Redesigning a nanobody against an OsmC family protein

The surface this nanobody covered was mostly helical, with exposed hydrophobic side chains among charged ones and the target's N-terminus at one edge. The target was an OsmC family protein from Cellulophaga, or possibly one domain of it. All structures and outcomes here reflect a prediction model's view of the interface, and none came from a lab experiment.

Target sequence: MNYSSAATAISRQGATIKIKQSTVAFGITAATATTLPNPAELFLGSLSACMLKNVERFSLLMDFTYTTAAITIEATRLEKPPRIDEIQYLLKIHSKDEHLNLSLLKKNIEKYGTIYNTVKEVCSITGVIEIVTE

Starting nanobody: QVQLAETGGGLVQPGGARTLSCAASESIENIIFLGWYRQAPGKPRELVAEIFDDEPTKYGDSLKGRFTISRDNAANTVNLQMNNLAPEDTALYYCNARLIRGDLAAKYWGQGTQVTVSS

Computed backbone of the complex, before any changes:
């Protein structure tokens, strides 16, 4: 399987990523620094998407049900050289399924996540998965 | 598509033992979950046993202790050892494989092998 992405920027104006039929605006100027995502935030967003996609995929493989899944990810910026490290996540799964095996789900998400596996080669990743029954 | 072939079924006397084997057309090292299910006439298909990597993850209610699932990577099979068989264990036994195919969840079933425990 091959992946592709395209992006354009207009000097001193805006920038977009285009993938398939979707576009994502991102910030390249000081004027947009507080309102548009920067590259580090997009990087964390891609890891979030990887993990949520795997919740859906393993709900089918493990035969559990859920209504919503929500994740927050935080990371630390290092300075010499500038890079991301110390990634921490909290994944909340809204489910009343008493047979959902959280330990097994966590192992699968961390084993079969393409972006997860790529990032863990260079960053520490720790996190928690919780069931929310409400 | 993964093809699964069950063997080892047949007629068994009560209290007897039998080992079912399931051969896969692809390496089972690439399959995330392997399992055995069974279906008696007029009943829904039910879980017998499931294995993730080398560790059993589930057994059907009341089957743990009598039935043991194992994986044999060298033979490329998943096996079900059944002990102390009773007429209630009479069913068509299916092998099941679950994996990621083209970034999506995929499930495959064998044609099944019949186990009949005489009463």
């Amino acid at each position: 399987m091959n992946y592709s992405s395209a992006a354009t920027a207009i000097s001193r104006q805006g920038a977009t990523i285009k993938i398939k039929q979707s576009t994502v605006a991102f910030g390249i100027t000081a004027a947009t620094a507080t309102t548009l995502p920067n590259p580090a935030e997009l990087f964390l967003g891609s890891l979030s998407a990887c993990m949520l996609k795997n919740v859906e995929r393993f709900s089918l493989l493990m035969d559990f049900t859920y209504t919503t899944a929500a994740i927050t990810i935080e990371a630390t910026r290092l300075e010499k050289p500038p890079r991301i490290d110390e990634i921490q996540y909290l994944l909340k799964i809204h489910s009343k399924d008493e047979h959902l095996n959280l330990s097994l789900l966590k192992k699968n998400i961390e084993k079969y996540g393409t972006i997860y596996n790529t990032v863990k080669e260079v960053c520490s990743i720790t996190g928690v998965i919780e069931i929310v029954t409400e | 598509q993964v093809q699964l072939a069950e063997t080892g079924g047949g007629l068994v006397q009560p209290g007897g033992a039998r080992t079912l084997s399931c051969a896969a057309s692809e390496s089972i090292e690439n399959i995330i979950f392997l399992g055995w299910y069974r279906q008696a006439p007029g009943k829904p298909r039910e879980l017998v046993a499931e294995i993730f990597d080398d560790e059993p993850t589930k057994y059907g209610d009341s089957l743990k202790g009598r039935f043991t699932i194992s994986r044999d990577n060298a033979a490329n099979t998943v096996n079900l050892q059944m002990n102390n068989l009773a007429p209630e264990d009479t069913a068509l036994y299916y092998c099941n494989a679950r994996l990621i195919r083209g970034d999506l969840a995929a499930k495959y079933w064998g044609q099944g092998t019949q186990v009949t425990v005489s009463s």

Residues are numbered sequentially along each chain, with no antibody numbering scheme. Every substitution was made in the nanobody, and each variant was compared with the baseline, the best design up to that point.

The first variant, P56I, replaced a CDR2 proline that had no stable contact with the target. Predicted binding was diminished by it. The isoleucine only grazed target Leu104 and Lys107, perhaps too little to repay the loss of proline's rigidity.

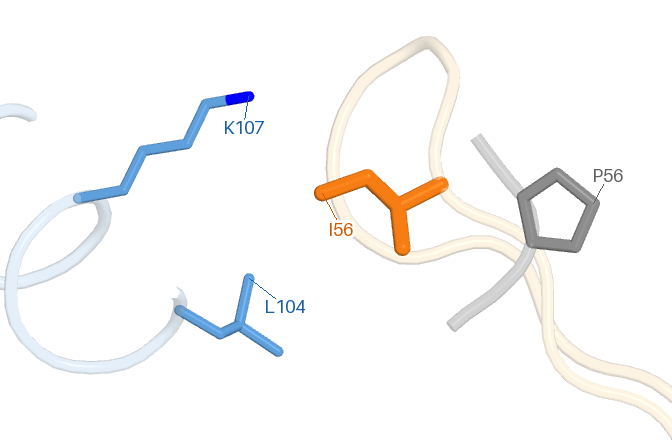
P56I beside target Leu104 and Lys107, with the old side chain gray, the new one orange and target residues blue. In every panel, a dashed line is a polar contact in that particular model; some don't hold up in repeat predictions, and the text doesn't count them.

L99F/L104W enlarged two CDR3 leucines that brushed target Leu61 and Arg57, respectively. Under this pair, predicted affinity went down sharply. The model could not place the nanobody reliably. The rings may have crowded the loop, but neither could be blamed individually.

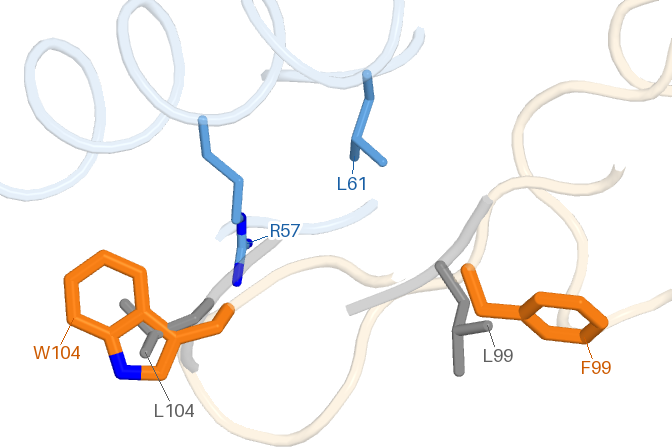
L99F/L104W with target Arg57 and Leu61.

I100N put a polar amide in place of a CDR3 isoleucine that rested against target Arg57 and Tyr112. When it was introduced, modelled binding declined steeply. No dependable complex emerged, plausibly because asparagine was a poor partner for the tyrosine ring and the arginine's hydrocarbon stem.

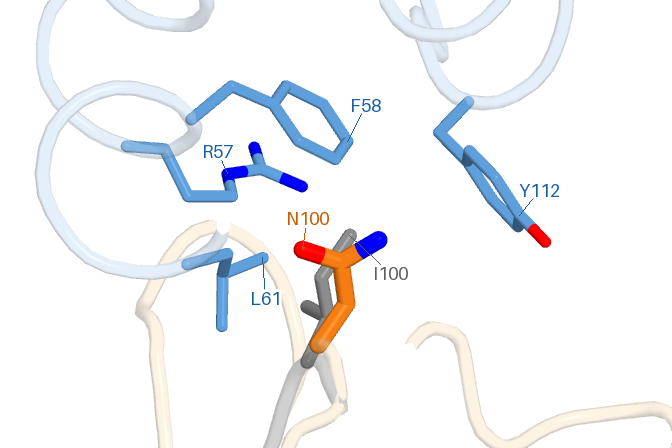
I100N among target Arg57, Phe58, Leu61 and Tyr112.

D103S changed a CDR3 aspartate that lay against target Met1, formed salt bridges with Lys53 and Arg57, and made a backbone hydrogen bond to Arg57. Incorporating it greatly reduced expected affinity. The binding mode became uncertain, probably because serine offered no charge to that basic patch.

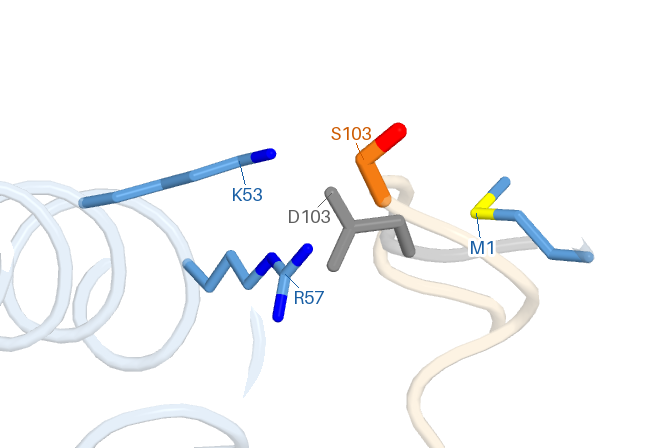
D103S with target Met1, Lys53 and Arg57.

I32T altered a CDR1 isoleucine nestled against target Phe58 and Tyr112. Predicted binding was much diminished, and the model settled on no clear arrangement. Threonine kept the branched shape, but its smaller, more polar side chain likely covered those rings poorly.

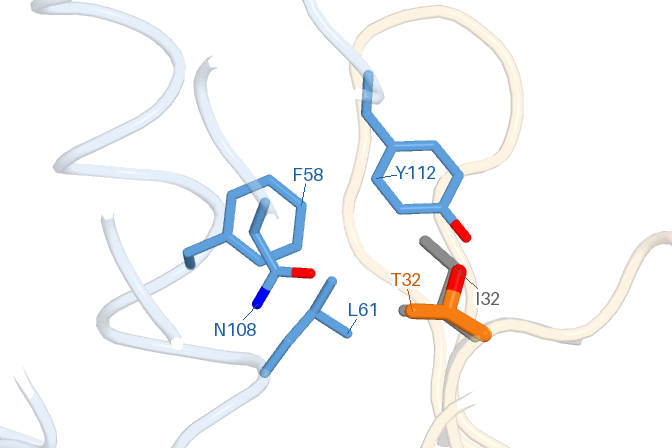
I32T near target Phe58, Leu61, Asn108 and Tyr112.

I32P replaced the same isoleucine, the neighbor of target Phe58 and Tyr112, with proline. Computed affinity went down a long way, leaving no trustworthy structure. Proline has less reach and constrains the backbone, and either could have spoiled the fit.

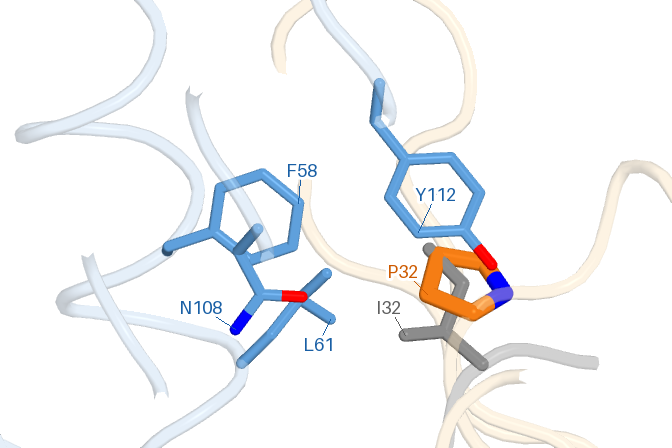
I32P near target Phe58, Leu61, Asn108 and Tyr112.

G102A/L104F changed two CDR3 residues, a glycine that skimmed target Met1 and the leucine that brushed target Arg57. With both introduced, modelled binding declined severely. The nanobody had no well-defined position. Lost flexibility or added bulk could have been responsible.

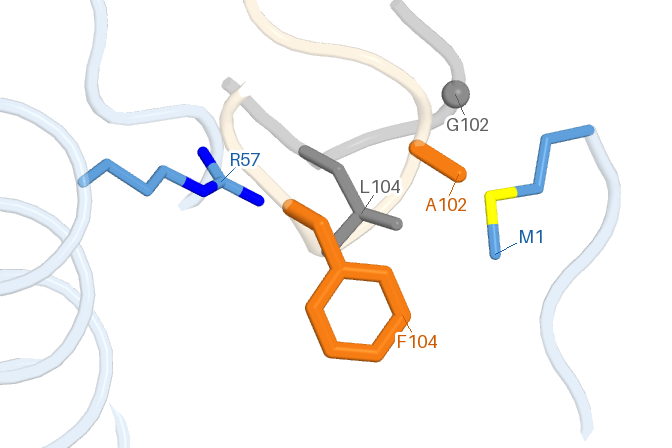
G102A/L104F with target Met1 and Arg57.

I100M swapped the isoleucine against target Arg57 and Tyr112 for an unbranched hydrophobic residue. Incorporating it cut predicted affinity heavily, and the placement was again unreliable. Since both asparagine and methionine fared badly, this site seemed to need isoleucine's shape as well as its hydrophobicity.

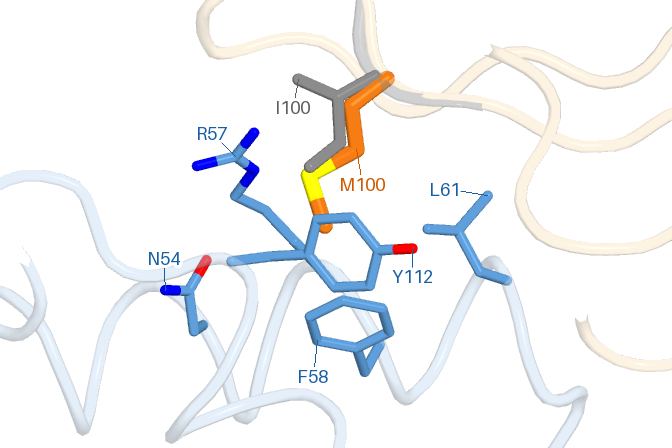
I100M among target Asn54, Arg57, Phe58, Leu61 and Tyr112.

A105V enlarged a CDR3 alanine that sat against target Leu60 and Leu61. Expected binding was greatly diminished. No convincing complex formed in the model, suggesting that alanine already filled the available room.

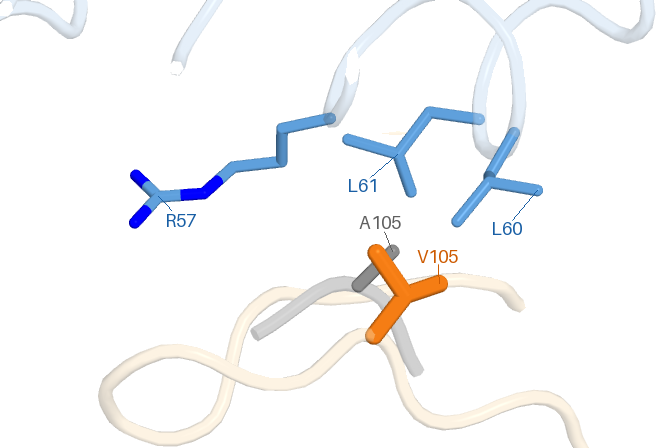
A105V with target Arg57, Leu60 and Leu61.

I32L/I100E replaced both isoleucines, the first touching target Phe58 and Tyr112, the second target Arg57 and Tyr112. Under these substitutions, predicted affinity plunged and the interface could not be resolved. Their effects were inseparable, though a glutamate may have been costly to bury even beside an arginine.

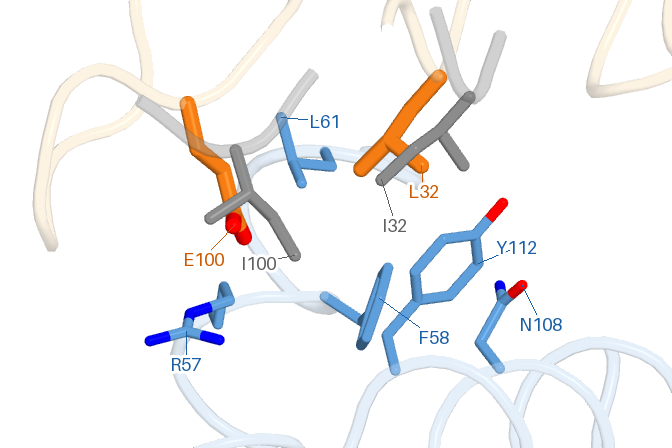
I32L/I100E with target Arg57, Phe58, Leu61, Asn108 and Tyr112.

L104I rearranged the branching of the nanobody leucine that brushed target Arg57. When it was introduced, modelled binding declined sharply. The isoleucine made no lasting contact. Nanobody Ile100 lost target Tyr112, and nanobody Asp103 lost target Met1 and its backbone hydrogen bond to Arg57. In CDR2, Phe52 reached target Tyr112 and Glu55 paired with target Lys107, evidently without compensating. Branching next to the backbone may have shifted CDR3.

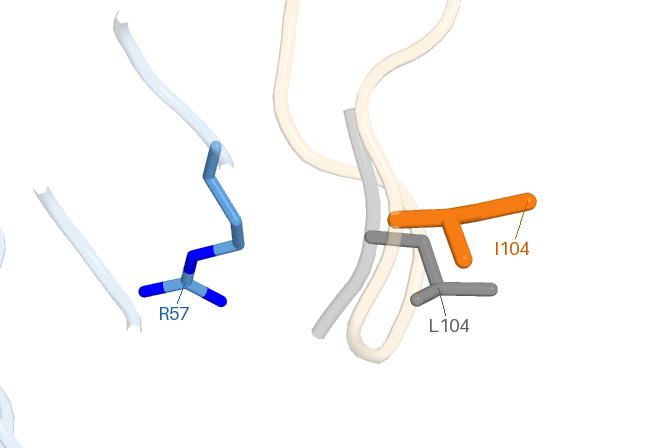
L104I beside target Arg57.

G102N/L104E placed polar residues where glycine skimmed target Met1 and leucine brushed target Arg57. Incorporating the pair boosted predicted affinity, and it became the baseline. Asn102 still only skimmed target Met1, while Glu104 formed a salt bridge with target Lys53. Nanobody Asp103 gave up its salt bridges to target Lys53 and Arg57 but gained packing and a hydrogen bond with target Tyr3. Nanobody Lys58 also hydrogen-bonded to the backbone of target Met62. Another acid plausibly suited this basic patch, although neither substitution was tested alone.

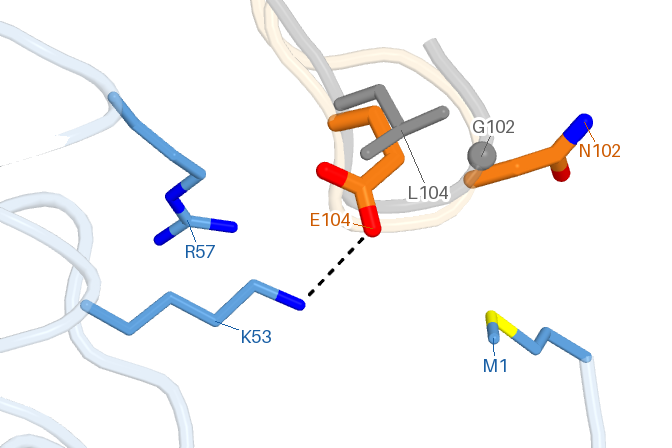
G102N/L104E with target Met1, Lys53 and Arg57.

L99F was then examined by itself, replacing the leucine that lightly touched target Leu61. Predicted binding was diminished by it. The ring made no better contact, and nanobody Lys58 lost its hydrogen bond to target Met62. The local contacts did not explain that distant loss.

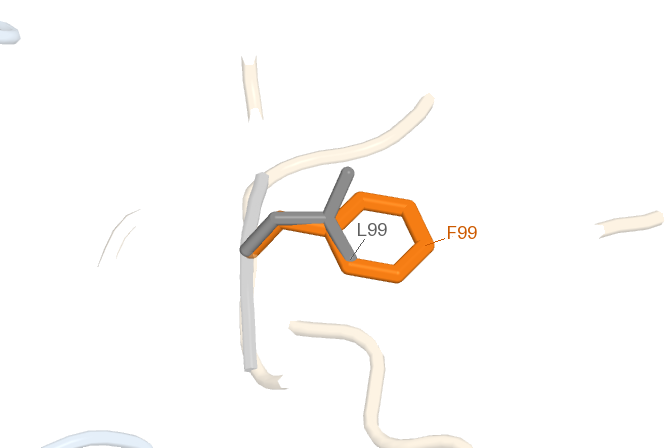
L99F, with no target residue close enough to be drawn.

N102T exchanged the asparagine skimming target Met1 for threonine. Computed affinity went down drastically, with no reliable placement. So slight a contact could hardly account for this. Glycine and asparagine both tolerate backbone angles that threonine and alanine disfavor, so the loop may have needed such a turn.

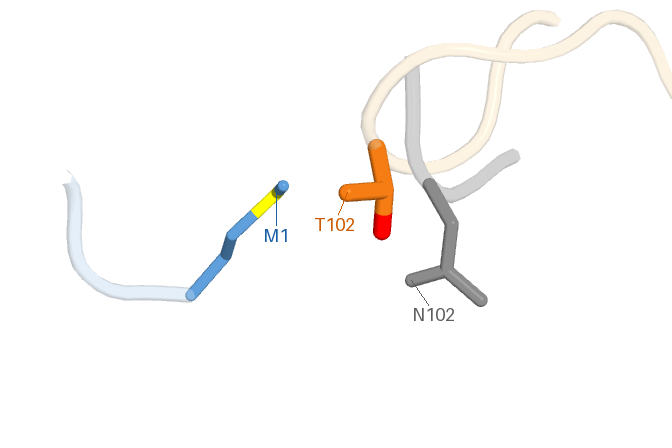
N102T beside target Met1.

F52D put an acid in place of a CDR2 phenylalanine that lay against target Leu104 and Asn108. When it was introduced, modelled binding improved, and it joined G102N/L104E in the baseline. Asp52 formed a salt bridge with target Lys107, as did its nanobody neighbor Asp53. Matching this lysine-bearing edge with negative charge was apparently worth more than the ring's packing.

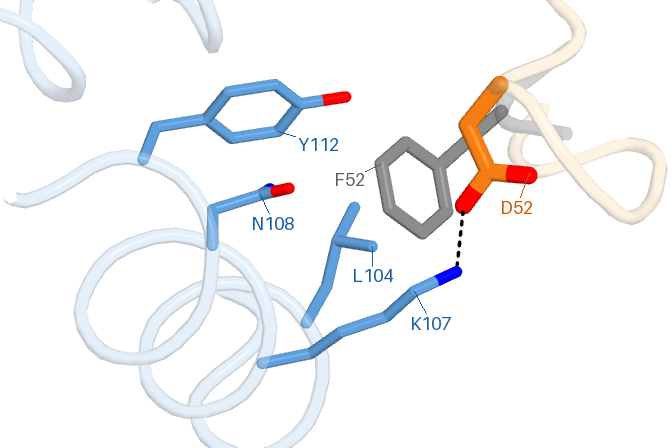
F52D with target Leu104, Lys107, Asn108 and Tyr112.

F33L/R98Y changed a CDR1 phenylalanine set against target Phe58, Leu61, Met62 and Leu104, and a CDR3 arginine. That arginine lay along target Leu61, hydrogen-bonded to its backbone and formed a salt bridge with target Asp63. Incorporating both greatly reduced expected affinity, and no credible complex remained. Either the smaller hydrophobic residue or the missing charge could have been the cause.

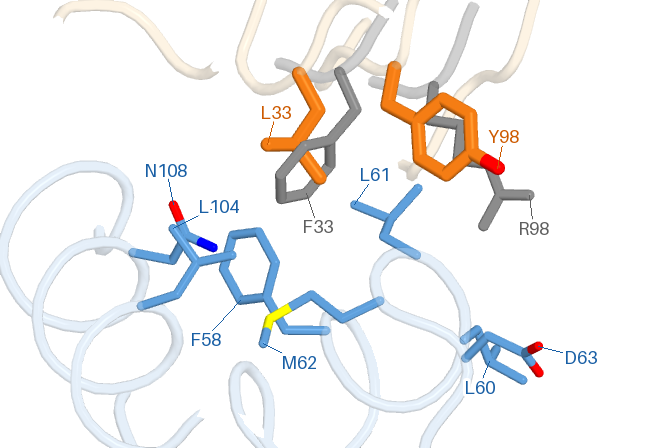
F33L/R98Y with target Phe58, Leu60, Leu61, Met62, Asp63, Leu104 and Asn108.

D52G removed the nanobody side chain that paired with target Lys107. Predicted binding was diminished. Glycine held no steady contact, and nanobody Thr57 left target Leu104. Nanobody Asp53 lost its bridge to target Lys107 while gaining a hydrogen bond to target Tyr112. This suggested that aspartate's advantage came from its charge rather than simply from removing the ring.

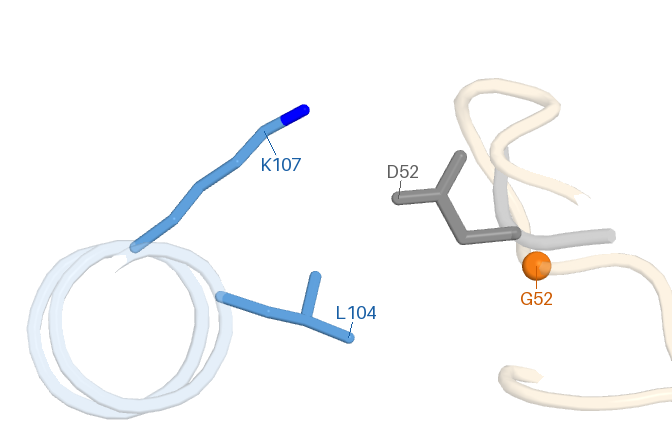
D52G beside target Leu104 and Lys107.

F33M/E104L replaced the phenylalanine against target Phe58, Leu61, Met62 and Leu104, and the glutamate paired with target Lys53. Under this pair, predicted affinity went down steeply. Met33 merely grazed target Leu61 and Met62, and the restored leucine brushed target Arg57. Nanobody Ile100 lost target Phe58, while nanobody Asp103 left target Tyr3 and regained its salt bridges to Lys53 and Arg57. Thinner hydrophobic packing and the missing acid may both have contributed.

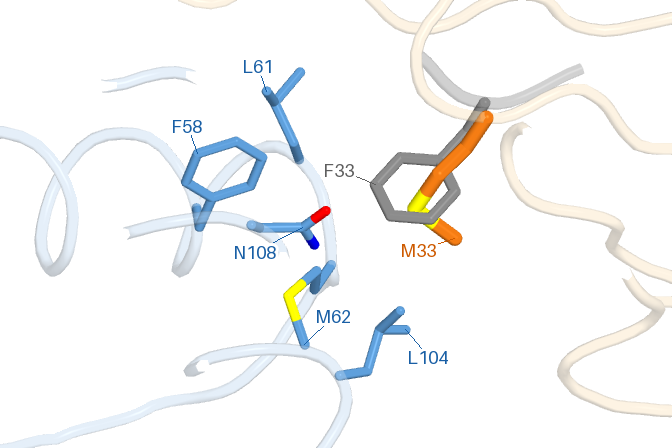
F33M with target Phe58, Leu61, Met62, Leu104 and Asn108.

The best design overall carried F52D/G102N/L104E. It was predicted to bind far better than the starting nanobody, with a confidently modelled interface.

Final nanobody: QVQLAETGGGLVQPGGARTLSCAASESIENIIFLGWYRQAPGKPRELVAEIDDDEPTKYGDSLKGRFTISRDNAANTVNLQMNNLAPEDTALYYCNARLIRNDEAAKYWGQGTQVTVSS

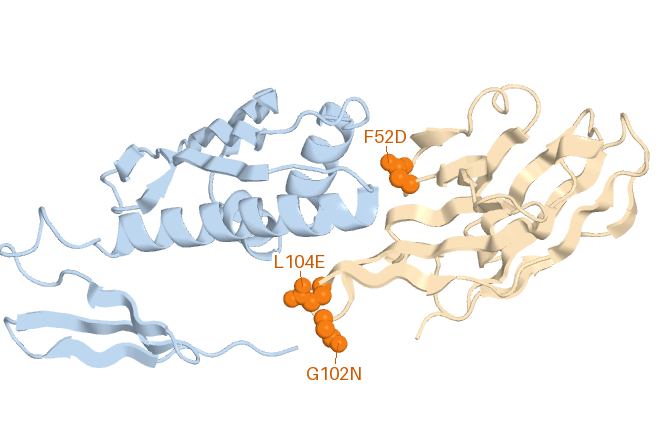
The final complex, with the target pale blue, the nanobody pale orange and side chains that differ from the start as orange spheres.

The predictions favored a closely fitted hydrophobic center. Nanobody Ile32 covered target Phe58 and Tyr112, Ile100 met target Arg57 and Phe58, and the small Ala105 fitted against target Leu60 and Leu61. Nanobody Phe33 spanned target Phe58, Leu61, Met62 and Leu104, though it was only ever changed alongside another residue.

Around that center, the predictions favored complementary charge. Nanobody Asp52 and Asp53 faced target Lys107, with Asp53 also reaching target Lys111. Nanobody Glu104 paired with target Lys53, and Asp103 engaged the target's Met1 and Tyr3. Nanobody Arg98 and Lys107 answered target Asp63 and, together with nanobody Lys58, hydrogen-bonded to the target backbone from Leu60 to Met62.

In the nanobody, the predictions argued against reshaping either isoleucine or making it polar, adding bulk at 99 or 105, branching next to the backbone at 102 or 104, and removing the acids at 52 or 103. The target appeared to want snug hydrophobic side chains in the middle and acids facing its lysines at the rim.